# Tuning a nanobody against a DUF4180 domain-containing protein

Target, a DUF4180 domain-containing protein: MQAIEKNGIRYVSGIKGSKLIEKESDVNLVMEAAYEKDADRAMLYKENLPAEFTKLASGQAGMVLHKFMTYRMKLAVVVDKEDTEKGKFAEMVTEVNMHNNLFHVFTESETAEEWLVKEN

Starting binder, a 118-residue nanobody (VHH): EVQLVESGGGLVQAGGSLRLSCAASGSIAGSITLRWYRQAPGKQRELVASITRLGGTKYVDSVKGRFTISRDNAENTLYLQMNSLKPEDTAVYYCWDRKSARPSDQYWGQGTQVTVSS

Computed backbone of the complex, before any changes:
């Protein structure tokens, strides 16, 4: 993971093409690596996440969200546009983006970064 | 503004133990990382140990197995248990608190002297 600083706020970003999380214990490793880089915010790409992350019934999105919320680490996930257009995952995206202050889903890294480095 | 006050330093014989405390004027529960640094005379300040918000710990190789970092969020206090002390551990020890992802949101204590005699 790479540490990035913008608007005086530091976050860590996953690298495209790298698998970071396949099981629950991997989430703890990612969060610890972010804390070691003095960041409490992360951007992760779909490729960094378990293969069934965008299938809501798999429970993978819920597991990741719960961990990040429990430890109060702000998370932006960048997925493909098609993942947000229909189905149960897209419905979850709508809900979290409206109501959750710690977890949002985006289709572009630029908008994810803007959200991550906002003050509040 | 956070104030950090170290205590527990002193003079100790080689092989002895000390426990350093760092009392914070505010909550440490939300801090990203808490660390101990040390600075020996004529040397640069160096990292000794760190503990993250998740409780993960890291140590410099020279103190592994001898020093233990811990935190008490209820008492807003960071600790360094120092066992099997060596003359090379002689330094001023500083606590450090990283409150947020902002680089400026970090705070230093004033330091406590540890002196290990042979």
């Amino acid at each position: 993971m790479q540490a990035i600083e913008k608007n005086g706020i530091r976050y860590v970003s996953g690298i495209k093409g790298s698998k970071l999380i396949e099981k629950e214990s991997d989430v703890n490793l990612v969060m610890e690596a972010a804390y070691e880089k003095d960041a409490d915010r992360a951007m992760l790409y779909k490729e960094n996440l378990p293969a069934e992350f965008t299938k809501l019934a798999s429970g993978q999105a819920g597991m990741v969200l719960h961990k990040f919320m429990t430890y109060r680490m702000k998370l932006a996930v960048v997925v493909d546009k098609e993942d947000t257009e229909k189905g149960k995952f897209a419905e979850m995206v709508t809900e979290v983006n409206m109501h959750n202050n710690l977890f949002h889903v985006f289709t572009e890294s630029e908008t994810a970064e803007e959200w991550l480095v906002k003050e509040n | 503004e956070v104030q950090l006050v170290e205590s527990g330093g002193g003079l100790v014989q080689a092989g002895g133990s000390l426990r350093l405390s760092c009392a914070a004027s505010g909550s440490i529960a939300g801090s990203i990382t808490l660390r101990w640094y040390r600075q020996a005379p004529g040397k640069q300040r160096e990292l000794v140990a760190s503990i993250t918000r998740l409780g993960g710990t890291k140590y410099v190789d020279s103190v592994k197995g001898r020093f233990t970092i811990s935190r008490d969020n209820a008492e807003n206090t960071l600790y360094l248990q120092m066992n099997s002390l060596k003359p090379e551990d002689t330094a001023v020890y500083y606590c450090w608190d990283r409150k947020s992802a902002r680089p400026s949101d970090q705070y230093w204590g004033q330091g406590t002297q540890v002196t290990v005699s042979s």

The target site centres on a helical surface, where Met31, Tyr35 and Tyr71 offer nonpolar packing beside acidic Glu32 and Glu36. Target loops add Gly8, Asp38, Ala39, Asp40, Arg72 and Glu119, while strand residues include Glu5 and Arg10.

Residues are numbered sequentially along each chain, not by an antibody scheme. Each mutant is made from the best design so far, called the reference, and compared with it. All structures and outcomes here are computed predictions, plausible but untested by experiment.

## 1. G56R

Problem: The binder's Gly56, in CDR2, hydrogen-bonds through its backbone to target Glu32. Does the G56R mutant hold the target more tightly?

Solution: Seemingly not; its predicted grip loosens. No reliable bound arrangement emerges, perhaps because arginine is too bulky for this close approach, despite its complementary charge. Gly56 stays.

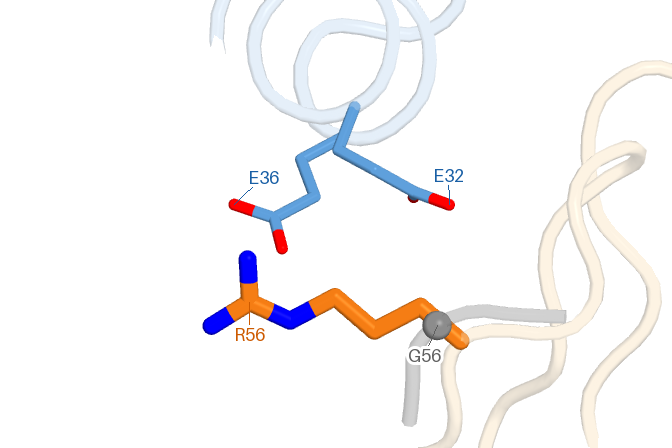
G56R near target Glu32 and Glu36, with the old residue in gray, the new side chain in orange and target residues in blue. In every panel, a dashed line is a polar contact in that particular model; only those that persist from model to model count as bonds in the text.

## 2. G30R, R53Y and P103L

Problem: The binder's Gly30 (CDR1) has no steady contact, and its Pro103 (CDR3) rests on target Glu5. Its Arg53 (CDR2) packs against and hydrogen-bonds to target Tyr35, pairs with Asp40, and bonds to the backbone of Tyr71 and Arg72. Do G30R, R53Y and P103L make a weaker binder?

Solution: No, a stronger one is predicted, and it becomes the reference. Arg30 touches target Arg72 despite their like charges, and Tyr53 lies against target Tyr35 and Tyr71. Leu103 contacts target Glu5, Gly8 and Arg10, adding a backbone hydrogen bond to Gly8. These gains apparently outweigh the loss of Arg53's polar bonds and of binder Arg98's salt bridge to target Asp38, though this mutant cannot apportion the credit.

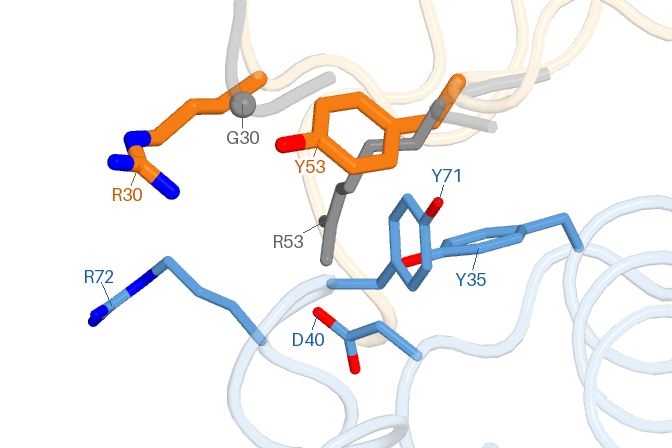
R53Y and G30R with target Tyr35, Asp40, Tyr71 and Arg72.

## 3. T52L

Problem: The binder's Thr52, in CDR2, hydrogen-bonds to target Glu32 and nestles among Glu32, Tyr35 and Glu36. True or false: T52L would boost affinity.

Solution: False; predicted affinity drops sharply, and Thr52 stays. The mutant cannot be placed on the target with confidence. Leucine lacks the hydroxyl and probably crowds the helix.

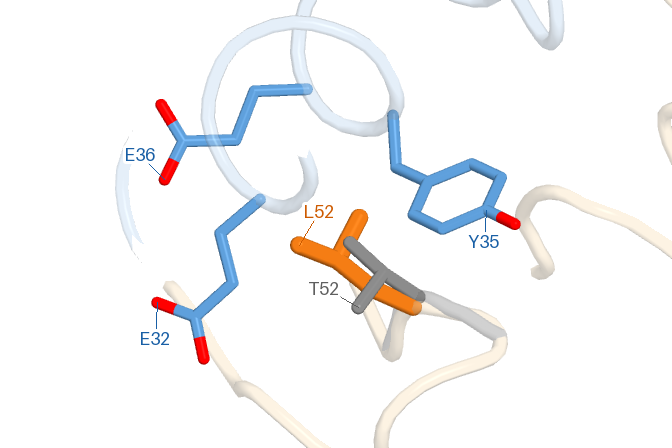
T52L with target Glu32, Tyr35 and Glu36.

## 4. T52S, G56R and R98L

Problem: The binder's Thr52 and Gly56 both bond to target Glu32. Its Arg98, in CDR3, leans on target Asp38, near the like-charged Arg10. Do T52S, G56R and R98L together improve binding?

Solution: No, a large regression is predicted, and the reference stands. With no dependable complex, the cause is uncertain. G56R is already unfavorable alone, and losing Thr52's methyl group or Arg98's charge may add to the cost.

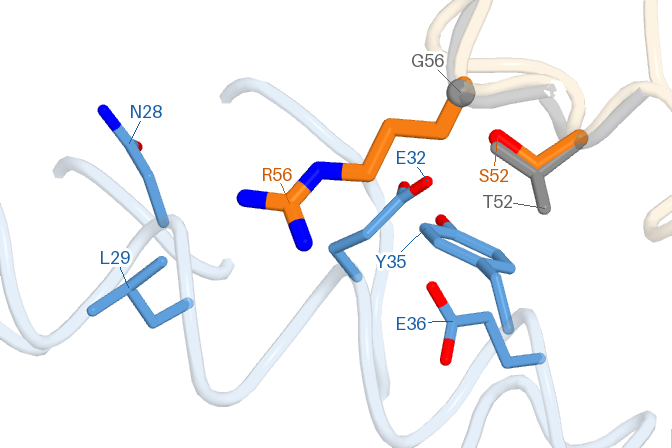
T52S and G56R laid onto the reference pose, near target Asn28, Glu32, Tyr35 and Glu36.

## 5. R98H

Problem: The binder's Arg98 touches target Asp38 but lies close to the target's positive Arg10. Is the R98H mutant a stronger or weaker binder than the reference?

Solution: Weaker, as modelled, so it is set aside. His98 still touches target Asp38 and avoids the like-charge pairing. Histidine is mostly neutral, however, which suggests that a positive charge near this acidic loop is worth some repulsion.

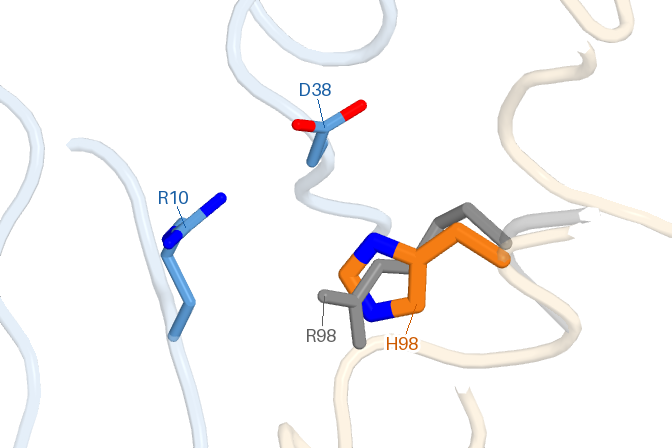
R98H with target Arg10 and Asp38.

## 6. T52E, R98K and L103F

Problem: The binder's Thr52 bonds to target Glu32, its Arg98 touches target Asp38, and its Leu103 contacts target Glu5, Gly8 and Arg10. Quick question: do T52E, R98K and L103F make it bind better?

Solution: No, it is predicted to bind far worse, and none is kept. The binding geometry is unresolved. A glutamate beside target Glu32 and Glu36 is a plausible source of repulsion, but its effect is not isolated.

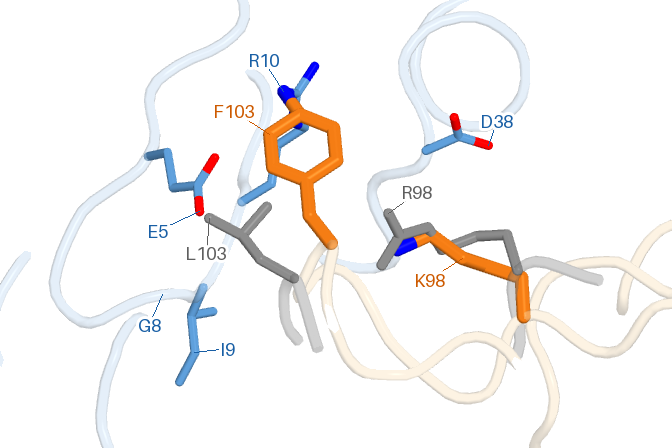
L103F and R98K with target Glu5, Gly8, Arg10 and Asp38.

## 7. R35Y

Problem: The binder's Arg35, in CDR1, forms a salt bridge with target Asp38. Does the R35Y mutant hold the target more tightly?

Solution: Seemingly not; its predicted grip loosens greatly, and no convincing pose remains. Neutral tyrosine cannot replace the charge pair, which probably anchors this part of the interface. The binder keeps Arg35.

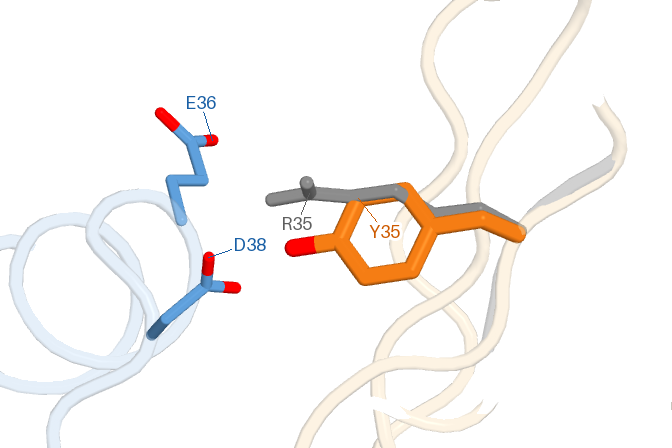
R35Y laid onto the reference pose, near target Glu36 and Asp38.

## 8. I32F

Problem: The binder's Ile32, in CDR1, fits against target Tyr35, Asp38, Ala39 and Asp40. Does I32F make a weaker binder?

Solution: Yes, much weaker by prediction, so Ile32 stays. The mutant's placement is uncertain. Both side chains are hydrophobic, so the likely problem is shape, with a rigid ring too large for the space.

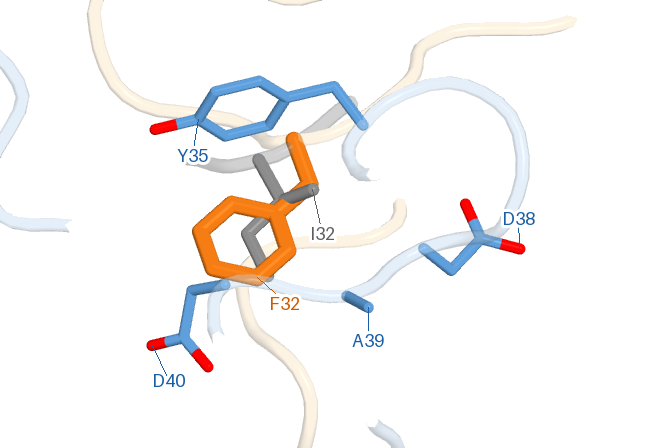
I32F with target Tyr35, Asp38, Ala39 and Asp40.

## 9. W96H, R98K and K99P

Problem: In the binder's CDR3, Trp96 grazes target Asp38, Arg98 rests against it, and Lys99 has no steady contact. Do W96H, R98K and K99P represent an improvement in binding?

Solution: Yes, a predicted improvement, and all three enter the reference. Lys98 keeps the contact with target Asp38 without the close approach to Arg10, while neither His96 nor Pro99 steadily touches the target. Binder Ala101 gains packing against target Ala39 and Asp40, plus a backbone hydrogen bond to Asp40. Binder Ile32 loses touch with target Asp40, and binder Thr33 loses a bond to target Asp38. CDR3 may settle into a better shape, but no single substitution can claim the gain.

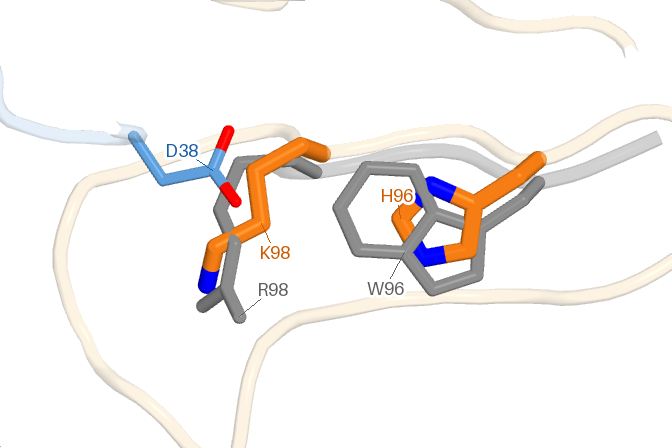
R98K and W96H with target Asp38.

## 10. I32M, Y53F and K98G

Problem: The binder's Ile32 contacts target Tyr35, Asp38 and Ala39, its Tyr53 meets target Tyr35 and Tyr71, and its Lys98 touches target Asp38. True or false: I32M, Y53F and K98G would boost affinity.

Solution: False; computed affinity falls steeply, and the reference stands. There is no trustworthy complex to inspect. Losing isoleucine's branched shape, tyrosine's hydroxyl or lysine's charge could each contribute.

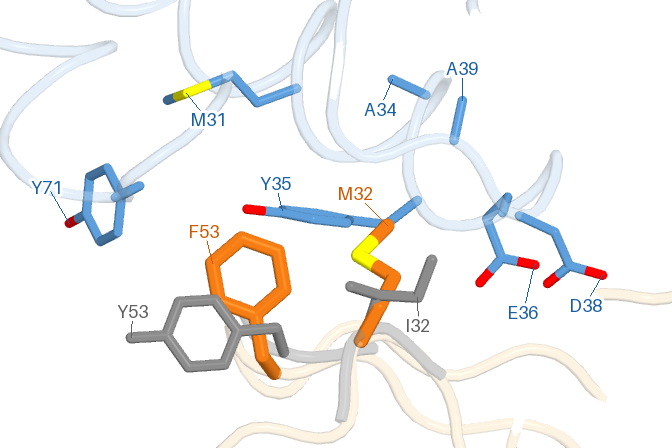
I32M and Y53F laid onto the reference pose, near target Met31, Tyr35, Asp38, Ala39 and Tyr71.

## 11. L54Y

Problem: The binder's Leu54, in CDR2, sits against target Met31, Glu32, Tyr35 and Tyr71. Is the L54Y mutant a stronger or weaker binder than the reference?

Solution: Far weaker in the prediction, so Leu54 stays. Tyr54 loses target Met31 while keeping the other partners. The backbone bonds from binder Gly56 to target Glu32 and from binder Ala101 to target Asp40 also vanish, suggesting that the larger ring shifts how the nanobody sits.

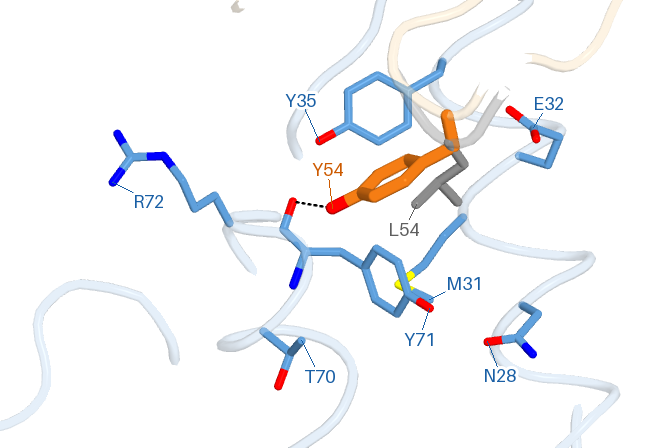
L54Y with target Met31, Glu32, Tyr35 and Tyr71.

## 12. S50R, G56N and L103D

Problem: In CDR2, the binder's Ser50 and Gly56 hydrogen-bond to target Glu36 and Glu32, respectively. Its Leu103 contacts target Glu5 and Gly8. Quick question: do S50R, G56N and L103D make it bind better?

Solution: No, it is expected to bind worse, and none is kept. Arg50 forms a salt bridge with target Glu32, to which Asn56 also hydrogen-bonds. Asp103 keeps the backbone bond to target Gly8 and pairs with Arg10, but approaches negative Glu5. Binder Thr33 loses its bond to the backbone of target Tyr35. Repulsion and disturbed contacts may outweigh the new salt bridges.

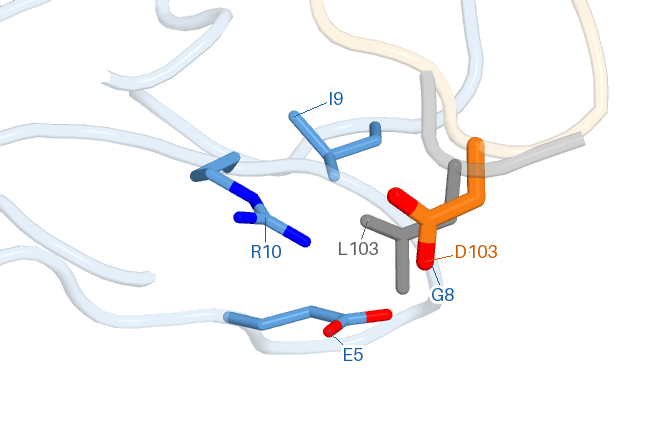
L103D with target Glu5, Gly8, Ile9 and Arg10.

## 13. T33V

Problem: The binder's Thr33, in CDR1, hydrogen-bonds to the backbone of target Tyr35. Does the T33V mutant hold the target more tightly?

Solution: Seemingly yes; predicted binding strengthens, and Val33 joins the reference. It only brushes target Tyr35 and Asp38, while binder Ile32 regains contact with target Asp40. Valine is about the size of threonine, and the lost hydrogen bond may never have repaid the cost of stripping water from the hydroxyl.

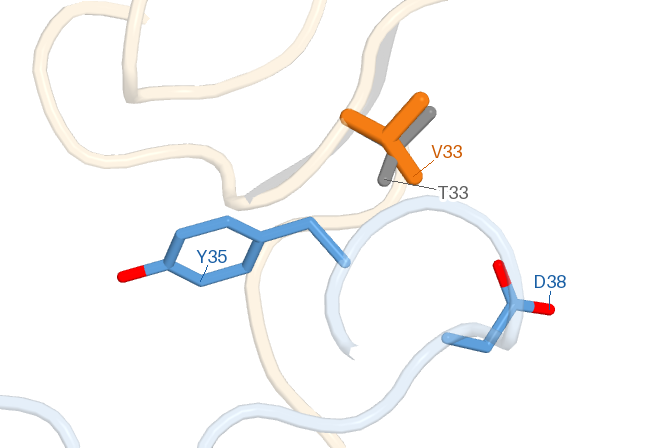
T33V with target Tyr35 and Asp38.

## 14. L103Y

Problem: The binder's Leu103 touches target Glu5 and Gly8 and shares a backbone hydrogen bond with Gly8. Does L103Y make a weaker binder?

Solution: No, predicted binding is about unchanged, and Leu103 stays. Tyr103 loses the packing but keeps the backbone bond, while binder Ala101 gains contact with target Arg10. The backbone may matter more here than the side chain.

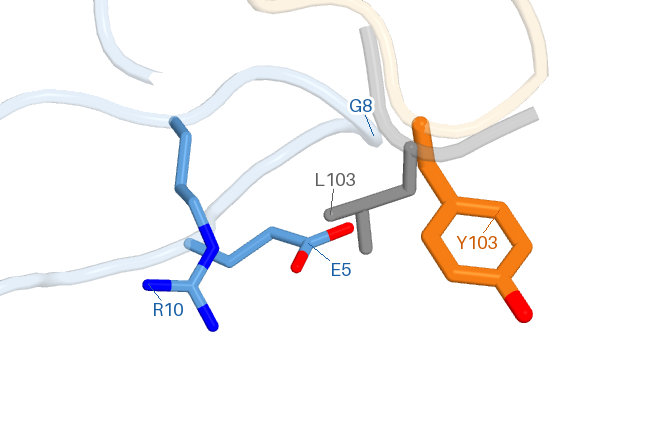
L103Y with target Glu5, Gly8 and Arg10.

## 15. L103P

Problem: The binder's Leu103 still contacts target Glu5 and bonds to the backbone of Gly8. True or false: L103P, which restores the starting residue, would boost affinity.

Solution: False; predicted affinity falls a long way, and Leu103 is retained. Pro103 touches both target residues, but proline has no backbone NH to donate, and the hydrogen bond disappears. Together with L103Y, this points to that bond as the position's main contribution.

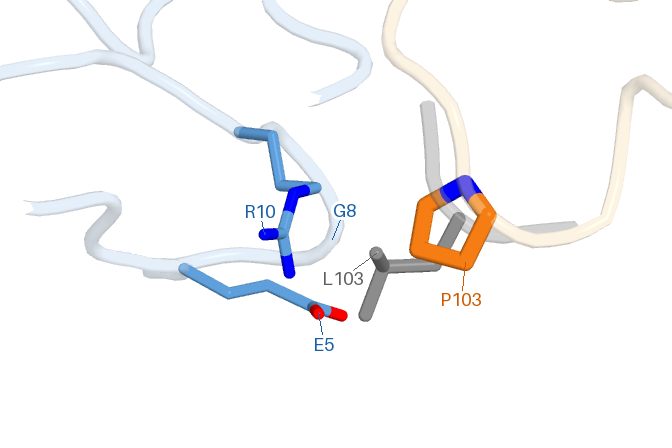
L103P with target Glu5, Gly8 and Arg10.

## 16. Y53E, G55S and G56S

Problem: In the binder's CDR2, Tyr53 lies against target Tyr35, Gly55 skims target Glu32, and Gly56 bonds to that glutamate through its backbone. Do Y53E, G55S and G56S improve binding?

Solution: No, a large regression is predicted, and the reference stands. Glu53 touches and hydrogen-bonds to target Tyr35, Ser55 has no steady contact, and Ser56 meets target Glu32 without the backbone bond. That loss and the extra negative charge near an acidic surface are plausible causes that cannot be separated here.

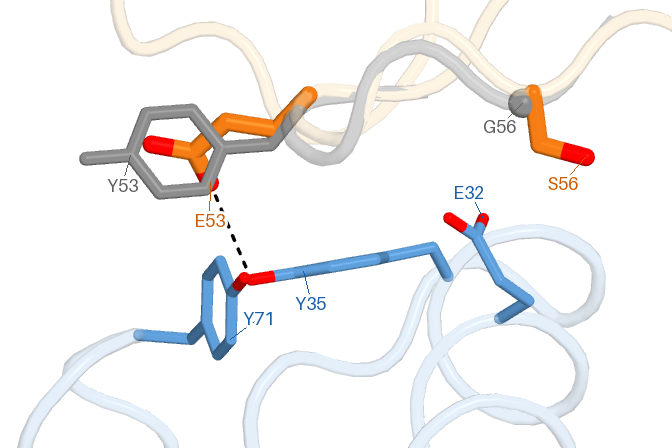
Y53E and G56S with target Glu32, Tyr35 and Tyr71.

## 17. R30G, G55Y and L103E

Problem: The binder's Arg30 lies near target Arg72, its Gly55 skims target Glu32, and its Leu103 contacts target Glu5 and Gly8. With R30G, G55Y and L103E, is binding stronger or weaker than in the reference?

Solution: Much weaker, as computed, so none is kept. No well-defined complex emerges to explain why. Tyr55 might strain the CDR2 turn, and Glu103 might repel target Glu5.

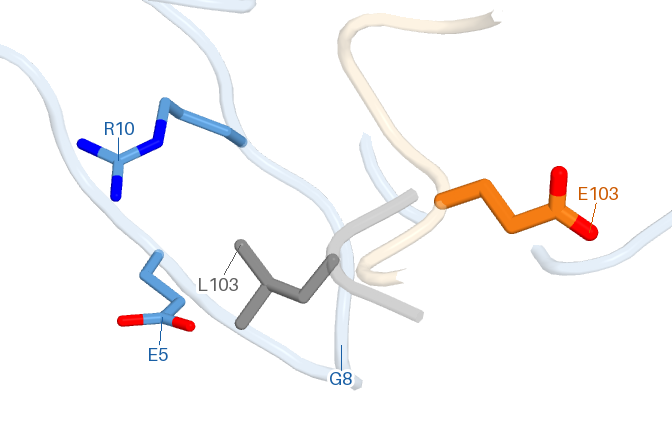
L103E laid onto the reference pose, near target Glu5, Gly8 and Arg10.

## 18. I32F

Problem: The binder's Ile32, now next to Val33, contacts target Tyr35, Asp38, Ala39 and Asp40. Quick question: does I32F make this reference bind better?

Solution: No, it is predicted to bind far worse, and Ile32 stays. Once again the mutant has no credible placement. The same result in two backgrounds supports the idea that the ring does not fit.

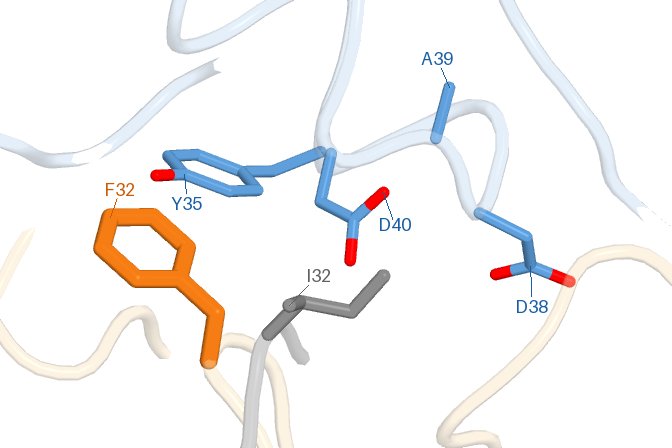
I32F laid onto the reference pose, near target Tyr35, Asp38, Ala39 and Asp40.

## The resulting design and what the target wants

The best design is mutant 13, which carries G30R, T33V, R53Y, W96H, R98K, K99P and P103L. It is predicted to bind far better than the starting nanobody, with a confidently modelled interface.

Final sequence: EVQLVESGGGLVQAGGSLRLSCAASGSIARSIVLRWYRQAPGKQRELVASITYLGGTKYVDSVKGRFTISRDNAENTLYLQMNSLKPEDTAVYYCHDKPSARLSDQYWGQGTQVTVSS

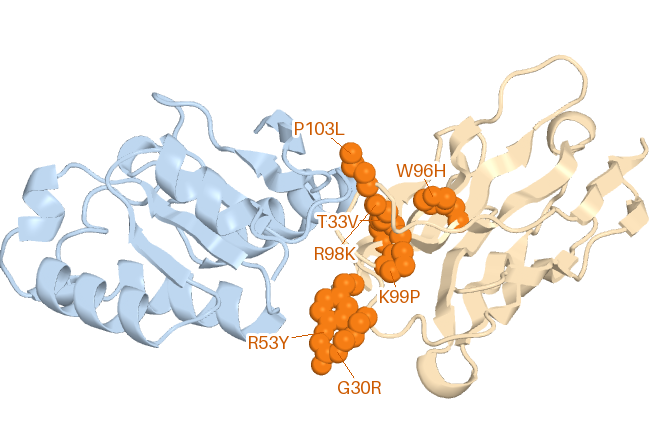
The whole final complex, with the target in pale blue, the binder in pale orange and side chains that differ from the start as orange spheres.

Against the target's helical surface, the predictions favor a close-fitting CDR2. The binder's Thr52 offers a compact hydroxyl side chain to target Glu32, and its Gly56 reaches the same residue through the backbone. Its aliphatic Leu54 covers target Met31, Tyr35 and Tyr71. Aromatic Tyr53 also lies against target Tyr35, though its benefit is never isolated.

Around target Asp38, the predictions favor the binder's branched, nonpolar Ile32 and Val33, a salt bridge from its Arg35, and probably a positive side chain at position 98. Further along CDR3, backbone hydrogen bonds appear to carry the interface: Ala101 bonds to target Arg10 and Asp40, and position 103 to target Gly8, with leucine and tyrosine serving about equally.

The predictions disfavor extra bulk at binder positions 32, 52, 54 and 56, tyrosine in place of Arg35, and proline at 103. Acidic residues at 52, 53 and 103 also deserve caution, although they appear only alongside other substitutions. Overall, a snug fit and intact backbone bonds seem to count for more than additional salt bridges.